The starting design was an antibody Fv directed against a PepSY domain-containing protein, and it lay across a short helix and the neighbouring acidic strands of that target. All structures and binding effects described here were computed, and none was measured.

Target sequence: MKKLTALFAATAIALTAGLAQARDLGPDEALKLRDAGTIKSFEELNKNAIAKHPGSSVHDTELEEEYGRYIYQVELRDPQGVKWDLELDAATGAVLKDHQDD

Starting design: VH: EVQLVESGGGLVQPGGSLRLSCAASGFPVGLYNINWVRQAPGKGLEWVGEIRNIFLGGTTHYAESVKGRFTISRDDSKNSLYLQMNSLKTEDTAVYYCARLAPVRDSNNRGLLEMDPWGQGTTVTVSS VL: DIVMTQTPLSLSVTPGQPASISCKSSQSLLGSRGRIRMNWVLQKPGQSPQRLIYEASNRASGVPDRFSGSGSGTDFTLKISRVEAEDVGVYYCMQTVDLTTFGQGTKLEIK

Predicted structure:
């Protein structure tokens, strides 16, 4: 979903609610971005995510594009079985969000 | 057009070994979670194990019934994966399918997953 | 392990009549970011399994609109509004929250 912070004269939508036009990227597209150097390696991104919750395993990943940024979304499971939802800037590897999932 | 094709089934004695292959076409096999699922004669589907995509580190996981006896591996250069079955038992007799867990093709939401495709299956018979 | 329990295990239906299949999971099938990690799979006689319903309620490509799925927690239902001869087969629910497990299957036959 795209983030809309302004109205265009020709269109209006949203209620927003952070309904940016984020585009989910398929695995083939994610590989192209890594190979081009646009994003960090998936090993590095996962390592940065795990560093926030040591001993965790990566359970799920998704890559999004949002306003020209690439957001790497990671679900971790720690050794106690607690789920953590993280978002990383895929270009820099920086952790942007770290939230305990119920 | 995506496809999975299993091969390598056959007749084997208890205690024996057999290696099944699953050849992928139309997609790189390492980009998706691929599952082995079996079906004993007249029975339902039973999950056997998986190999996860490269983003999840390519890890393998197994049902308790086969853990320690079966090993899943992947060869990206051949776009294939394998199920090595050791110490086979008569209860391992089944049709073995591979199946891909992947984003729904026609959806912009790549987090919505379906199990597609399934292979046609290869038959393993473990019998004296 | 998440246990998937289907009822009934067998169903005999007159053509044109509705059918309903229940699937109950031992744990919630809610995944991260609001995903519902429950699918229905159909295996027709002599064939490999094939996709039917994803995310509990969405028809896979090519599936007729007489099929519908519902549920969001641990209780899920597959309905066929008017059963046709081509619907004969075994229906499985499956979860992908923690590894993968299948229900026992529900065999649909024509009376």
């Amino acid at each position: 979903m795209k983030k809309l912070t302004a109205l265009f004269a020709a269109t209006a939508i949203a209620l927003t609610a952070g309904l940016a036009q984020a585009r989910d990227l398929g695995p083939d597209e994610a590989l192209k971005l890594r190979d081009a150097g646009t994003i960090k390696s998936f090993e590095e991104l996962n390592k940065n995510a795990i560093a926030k919750h040591p001993g965790s395993s990566v359970h799920d990943t998704e890559l999004e594009e949002e306003y020209g940024r690439y957001i790497y979304q990671v679900e971790l499971r720690d050794p106690q079985g607690v789920k953590w939802d993280l978002e990383l800037d895929a270009a820099t590897g920086a952790v942007l969000k770290d939230h305990q999932d119920d | 057009e995506v496809q999975l094709v299993e091969s390598g089934g056959g007749l084997v004695q208890p205690g024996g070994s057999l290696r099944l292959s699953c050849a992928a076409s139309g997609f790189p096999v390492g980009l998706y979670n691929i599952n082995w699922v079996r079906q004993a004669p007249g029975k339902g589907l039973e999950w056997v194990g998986e190999i996860r995509n490269i983003f999840l580190g390519g890890t393998t996981h197994y049902a308790e019934s086969v853990k320690g006896r079966f090993t899943i591996s992947r060869d990206d250069s051949k776009n294939s994966l394998y199920l090595q079955m050791n110490s086979l038992k008569t209860e391992d007799t089944a049709v073995y399918y591979c199946a891909r867990l992947a984003p729904v093709r026609d959806s912009n939401n790549r987090g919505l997953l379906e199990m597609d495709p399934w292979g046609q299956g290869t038959t393993v018979t473990v019998s004296s | 392990d998440i246990v998937m329990t289907q009822t009934p295990l067998s169903l005999s239906v007159t053509p044109g009549q509705p059918a309903s299949i229940s699937c109950k999971s031992s744990q919630s099938l809610l995944g991260s970011r609001g995903r519902i990690r429950m699918n229905w799979v159909l295996q027709k006689p002599g064939q490999s399994p094939q996709r039917l319903i994803y995310e509990a309620s969405n028809r896979a490509s090519g599936v007729p609109d007489r099929f519908s799925g519902s549920g969001s927690g641990t209780d899920f239902t597959l309905k066929i509004s008017r059963v046709e001869a081509e619907d004969v087969g075994v229906y499985y629910c499956m979860q992908t929250v923690d590894l993968t497990t299948f229900g026992q299957g529900t065999k649909l036959e024509i009376k």

Residues are numbered sequentially along each chain, not by an antibody scheme. Heavy-chain L31, Y32 and F55 gathered around target P27 in the helix, while heavy-chain R110 formed a backbone hydrogen bond to D24 in the preceding target loop. On the strands, heavy-chain L56 rested against target V58 and D60, and light-chain S32 against E75. Light-chain R33 and R35 formed salt bridges with target E62, and light-chain R37 with D60. This design was the first reference, meaning the best design so far, on which each trial was built and against which it was compared.

## Trial 1: Heavy-chain position 55

The first swap was F to T at heavy-chain position 55, in CDR-H2. The phenylalanine had touched target P27, A30 and F42 and made a backbone hydrogen bond to N46. Predicted binding was greatly reduced, and the reference was kept. The variant could not be placed reliably on the target. Threonine was probably too small and polar to cover this hydrophobic patch.

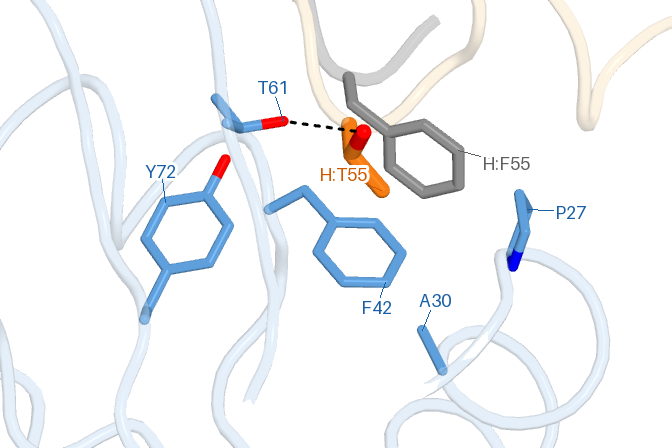
The F to T swap at heavy-chain position 55, with the old side chain in gray, the new one in orange and target P27, A30, F42, T61 and Y72 in blue. Only one of the repeated predictions is pictured each time, with dashes for its possible hydrogen bonds; the text follows the consensus of the predictions, so the two can differ.

## Trial 2: Heavy-chain position 55

The same ring, seated against target P27, A30 and F42, was next changed by F to Y at heavy-chain position 55. The calculation strongly disfavored this swap, and it was dropped. The modelled pose was again uncertain, so contacts could not explain the result. Since tyrosine adds only a hydroxyl, the site may lack the room or the hydrogen-bond partner that this group needs.

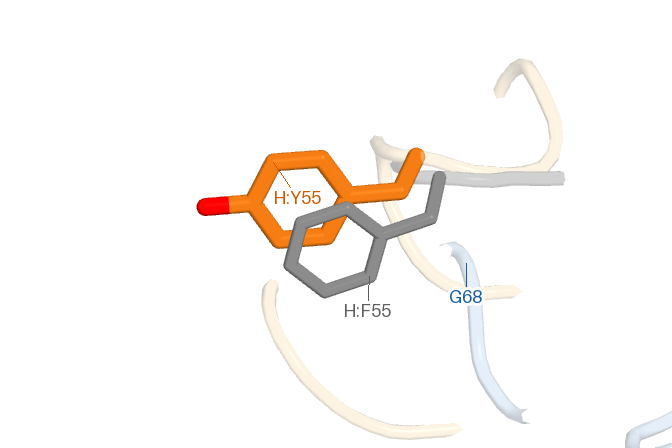
The F to Y swap at heavy-chain position 55, with the old binder laid onto the new pose and target G68 drawn.

## Trial 3: Light-chain position 32

In CDR-L1, S to F at light-chain position 32 replaced a serine that had rested on target E75. The variant was expected to be a much stronger binder and became the reference. The ring spread over target D60, T61, E62, Q73, V74, E75 and D85. Light-chain R33 also gained a salt bridge with target D24, while heavy-chain R110 lost its hydrogen bond there. Even an acidic sheet offers nonpolar surface along the stems of its side chains, and covering that surface probably accounted for much of the gain.

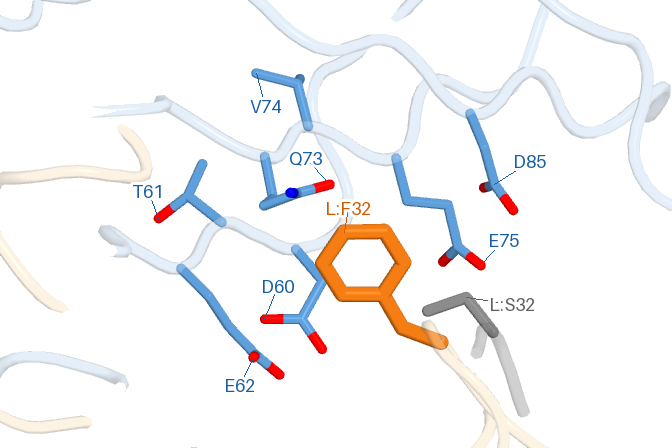
The S to F swap at light-chain position 32, with target D60, T61, E62, Q73, V74, E75 and D85.

## Trial 4: Light-chain position 32

This trial made the swap F to V at light-chain position 32, where the ring had spanned the target strands bearing D60, Q73 and D85. Predicted binding was far weaker, so phenylalanine stayed. Valine only grazed target E75, D85 and D101, and light-chain R33 exchanged its salt bridges with target D24 and E64 for one with D85. Taken with the serine result, this suggested that the site called for a broad side chain and that hydrophobicity alone was insufficient.

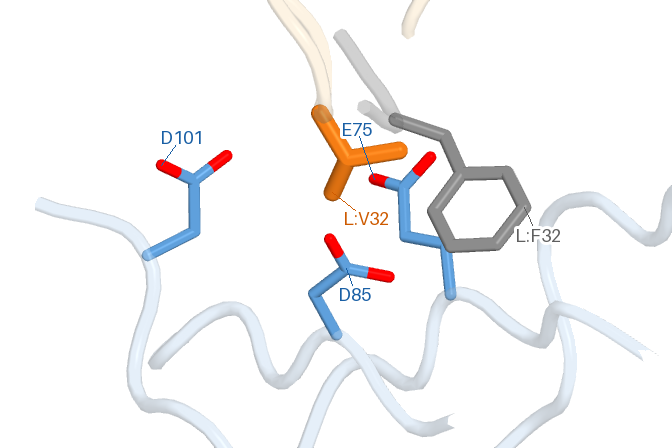
The F to V swap at light-chain position 32, with the old binder laid onto the new pose and target E75, D85 and D101 drawn.

## Trial 5: Heavy-chain position 111

G to L at heavy-chain position 111 added a side chain to a CDR-H3 residue that had only brushed target D24 and E62. Predicted binding was improved, and the swap entered the reference. Leucine lay against target D24 and L25 and made a backbone hydrogen bond to D24.

Neighbouring contacts shifted too. Heavy-chain R105 gained a salt bridge with target E29 and a hydrogen bond to the D24 backbone, although it approached the like-charged R23. Heavy-chain R110 lost its contacts with target D24, L25 and G26. The benefit may have come from both the added nonpolar contact and this rearrangement.

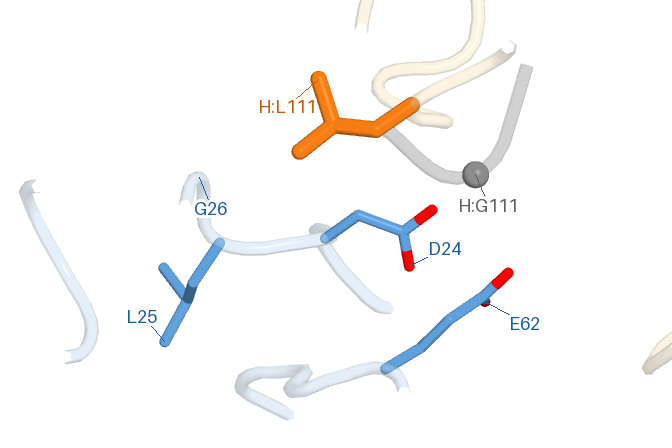
The G to L swap at heavy-chain position 111, with target D24, L25, G26 and E62.

## Trial 6: Heavy-chain position 56

L to A at heavy-chain position 56 shortened a side chain that by then lay on target D60 and T61. Predicted binding was essentially unchanged, and the reference stood. Alanine made only faint contact with target V58, while heavy-chain R52 gained a hydrogen bond to the backbone of target H59. Either the leucine contributed little or the new bond offset its loss.

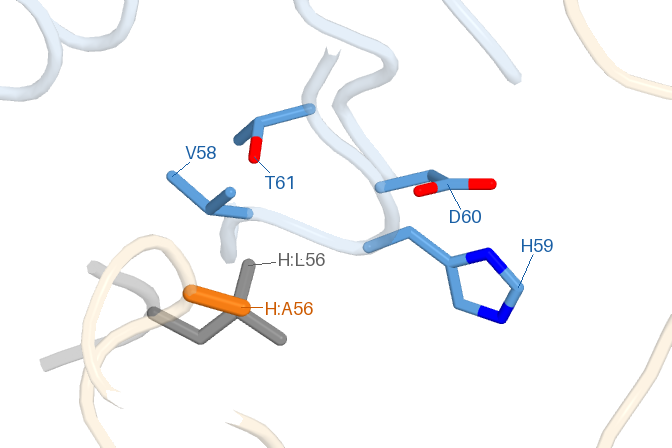
The L to A swap at heavy-chain position 56, with target V58, H59, D60 and T61.

## Trial 7: Heavy-chain 55, light-chain 35 and 37

Three swaps were combined: F to L at heavy-chain position 55, R to D at light-chain position 35 and R to K at light-chain position 37. On the target, the phenylalanine had contacted P27, A30, L31, F42 and N46. Both arginines had paired with target E62, the first also with D24 and the second with D60. The predicted effect was strongly negative, and none was retained.

Leucine kept target P27 and F42 but lost the hydrogen bond to N46, aspartate found no stable partner, and lysine paired only with D60. Placing a negative charge near target carboxylates was a plausible cost, but it could not be separated from the other swaps.

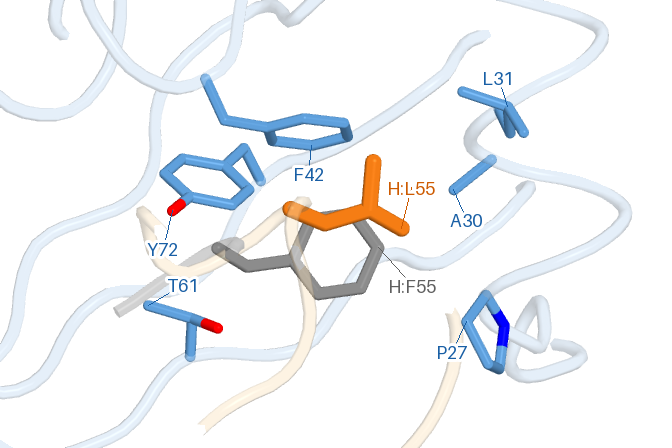
The F to L swap at heavy-chain position 55, with target P27, A30, L31, F42, T61 and Y72.

## Trial 8: Heavy-chain position 111

L to E at heavy-chain position 111 replaced the leucine lying against target D24 and L25. This variant was expected to be a weaker binder and was set aside. Glutamate preserved the contact and backbone hydrogen bond with D24 but not the contact with L25. An acidic side chain beside an aspartate probably brought repulsion as well as less nonpolar surface.

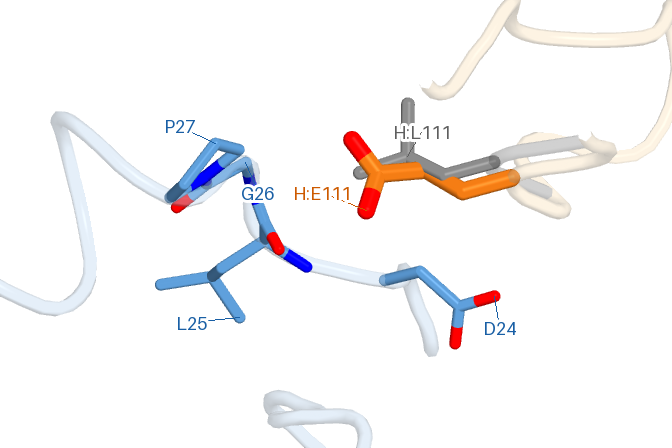
The L to E swap at heavy-chain position 111, with target D24, L25, G26 and P27.

## Trial 9: Heavy-chain position 103

In CDR-H3, P to S at heavy-chain position 103 altered a residue that just reached target P27. The calculation showed no clear preference, leaving the reference in place. Serine had no persistent target contact, and the proline had apparently offered little to lose.

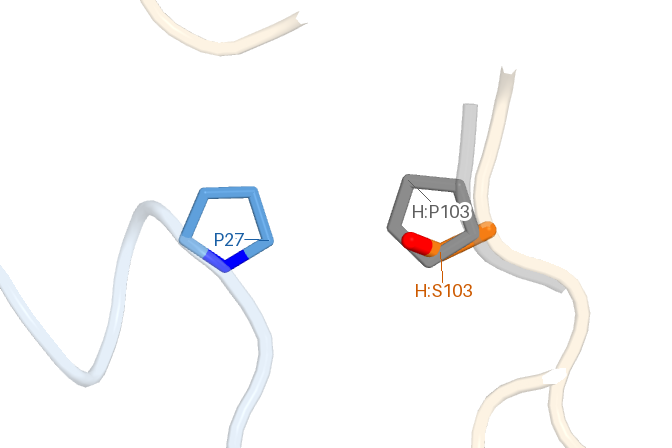
The P to S swap at heavy-chain position 103, with target P27.

## Trial 10: Heavy-chain 56 and 108, light-chain 35

This trial joined L to G at heavy-chain position 56, N to S at heavy-chain position 108 and R to S at light-chain position 35. The leucine had touched target D60 and T61, the asparagine had skimmed A22, and the arginine had bridged D24 and E62. Predicted binding was much weaker, and the reference was kept.

Glycine scarcely reached target V58, heavy-chain S108 still skimmed A22, and light-chain S35 had no lasting contact. Light-chain F32 also lost target D85, and light-chain R37 its salt bridge with E62. The missing charge pairs were a likely cause, though glycine may also have loosened CDR-H2, and no swap was isolated.

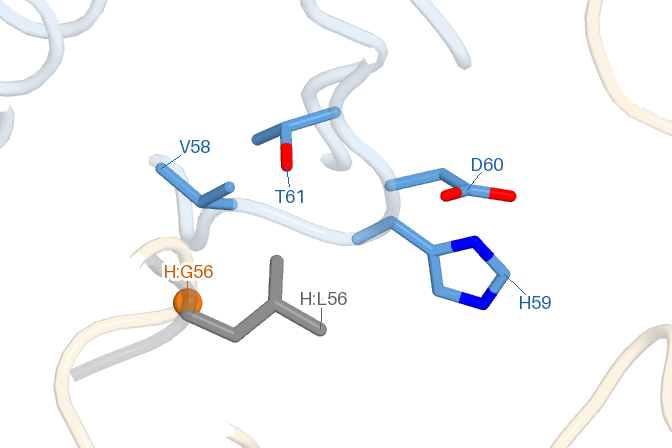
The L to G swap at heavy-chain position 56, with target V58, H59, D60 and T61.

## Trial 11: Light-chain position 35

R to K at light-chain position 35 exchanged the arginine paired with target D24 and E62. Predicted binding stayed about the same, and arginine was retained. Lysine formed the same salt bridges, suggesting that positive charge mattered more here than the shape of the charged group.

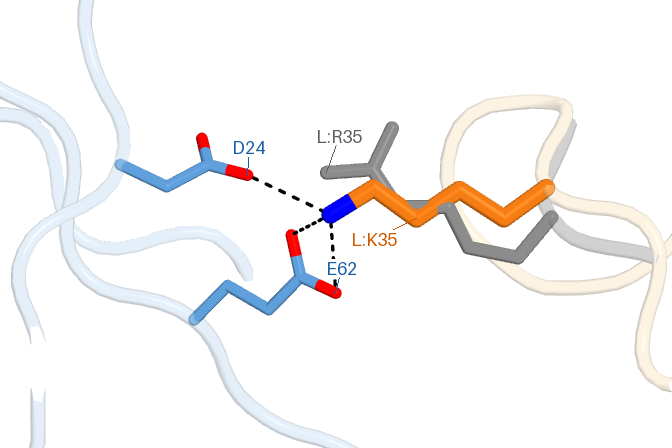
The R to K swap at light-chain position 35, with target D24 and E62.

## Trial 12: Heavy-chain position 32

Y to F at heavy-chain position 32 removed the hydroxyl from a CDR-H1 ring that leaned on target P27. The predicted effect was roughly neutral, and the reference did not change. Phenylalanine met P27 as well, so the hydroxyl appeared dispensable.

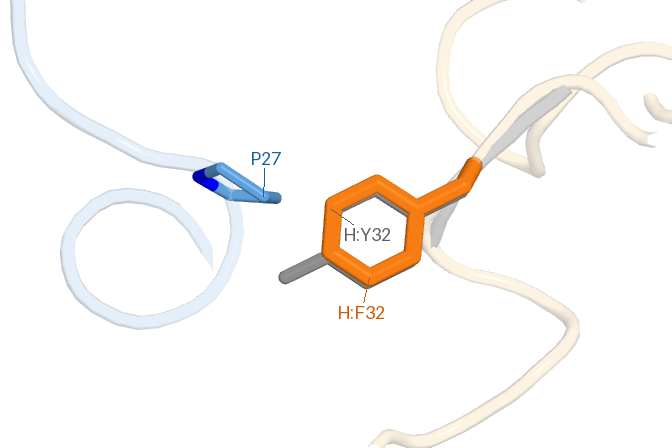
The Y to F swap at heavy-chain position 32, with target P27.

## Trial 13: Heavy-chain position 56

The leucine on target D60 and T61 was varied by L to I at heavy-chain position 56. The variant was expected to bind about as well as the reference and was not adopted. Isoleucine kept those contacts and added target V58. As with alanine, the result pointed to a position tolerant of different aliphatic side chains.

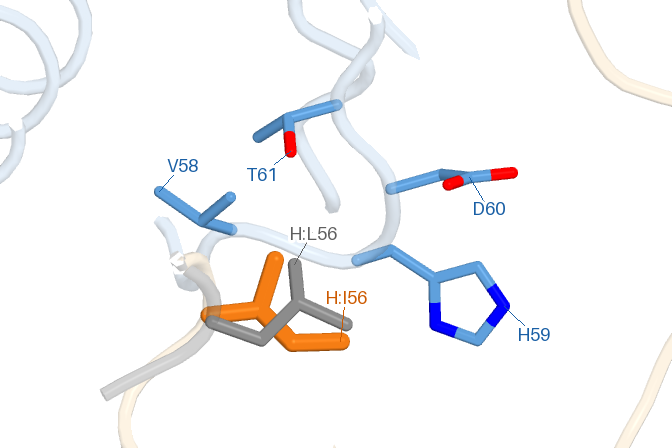
The L to I swap at heavy-chain position 56, with target V58, H59, D60 and T61.

## Trial 14: Heavy-chain position 108

N to V at heavy-chain position 108 changed a residue in marginal contact with target A22. The swap was neither favored nor disfavored by the calculation, and asparagine remained. Valine made no consistent target contact, as might be expected at the rim of an interface.

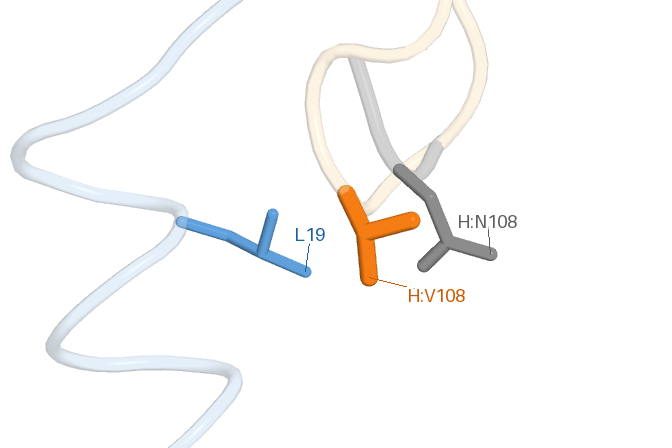
The N to V swap at heavy-chain position 108, with target L19.

## Trial 15: Heavy-chain 55, light-chain 33 and 98

F to W at heavy-chain position 55 was combined with R to Q at light-chain position 33 and D to Y at light-chain position 98. The phenylalanine had covered target P27, A30, L31 and F42. The arginine had paired with target D24, E62 and E64 and touched Q73, while the aspartate had lightly met H59 and R77. Predicted binding was sharply reduced, and all three swaps were discarded.

Tryptophan kept most of the old contacts but lost target L31, and tyrosine settled against H59. Glutamine touched target E62 and Q73 without salt bridges, and light-chain R37 lost its pairing with E62. A depleted charge network and an oversized ring could each have contributed.

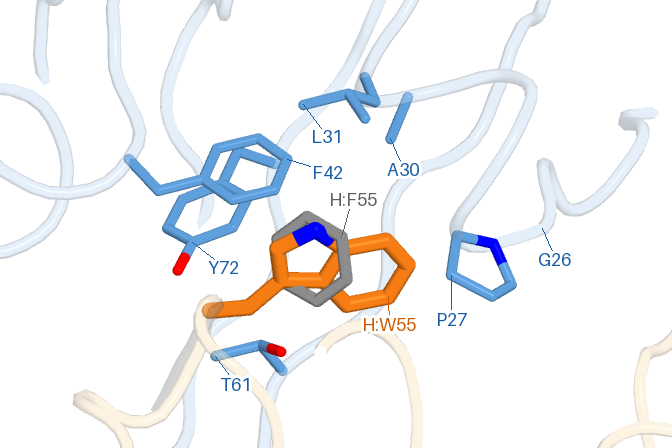
The F to W swap at heavy-chain position 55, with target G26, P27, A30, L31, F42, T61 and Y72.

## Trial 16: Heavy-chain 52, 56 and 103

Three heavy-chain swaps were made: R to K at position 52, L to A at position 56 and P to Y at position 103. The arginine had grazed target V58 and H59, the leucine had rested on D60 and T61, and the proline had just reached P27. Predicted binding was stronger, and this variant became the reference.

Lysine hydrogen-bonded to the backbone of target H59, tyrosine lay against P27, and alanine only brushed V58 and T61. Heavy-chain L111 lost its contact with target L25. Because the alanine swap alone had been neutral, the gain probably involved the lysine, the tyrosine or their combination with it.

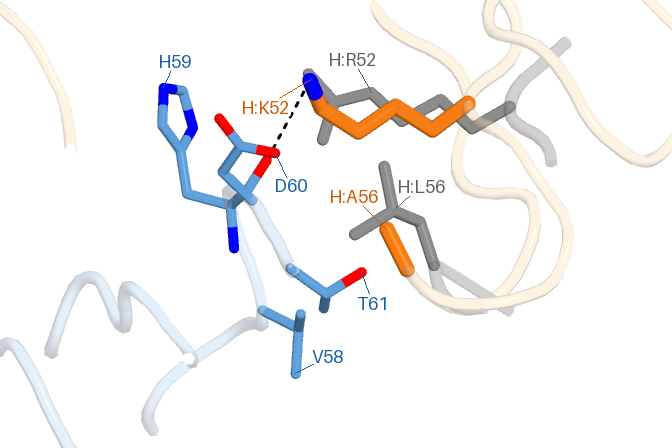
The heavy-chain swaps L to A at position 56 and R to K at position 52, with target V58, H59, D60 and T61.

## The resulting design and the target's preferences

The best design overall came from trial 16 and was expected to be a much stronger binder than the start. It carried forward light-chain F32 and heavy-chain K52, A56, Y103 and L111, and its interface was modelled with confidence.

Final design: VH: EVQLVESGGGLVQPGGSLRLSCAASGFPVGLYNINWVRQAPGKGLEWVGEIKNIFAGGTTHYAESVKGRFTISRDDSKNSLYLQMNSLKTEDTAVYYCARLAYVRDSNNRLLLEMDPWGQGTTVTVSS VL: DIVMTQTPLSLSVTPGQPASISCKSSQSLLGFRGRIRMNWVLQKPGQSPQRLIYEASNRASGVPDRFSGSGSGTDFTLKISRVEAEDVGVYYCMQTVDLTTFGQGTKLEIK

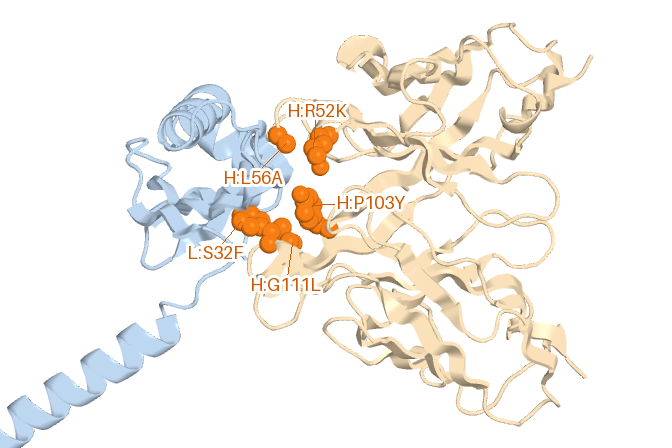
The whole final complex, with the target in pale blue, the binder in pale orange and the side chains that differ from the start as orange spheres.

The predictions favored two phenylalanine anchors, one at heavy-chain position 55 on the hydrophobic patch around target P27 and F42, and one at light-chain position 32 across the strands. They also favored designs that kept positive charges at light-chain positions 33, 35 and 37, facing target D24, D60, E62 and E64. Lysine served as well as arginine at position 35, although these charges were removed only in combined trials.

In the heavy chain, the calculation preferred leucine at position 111, beside target D24, and favored K52 and Y103 when introduced together with A56. It was indifferent to the single swaps tried at heavy-chain positions 32, 56, 103 and 108. The predictions argued against threonine or tyrosine at heavy-chain position 55, small side chains at light-chain position 32, loss of positive charge from CDR-L1, and acidic binder residues next to the target's carboxylates.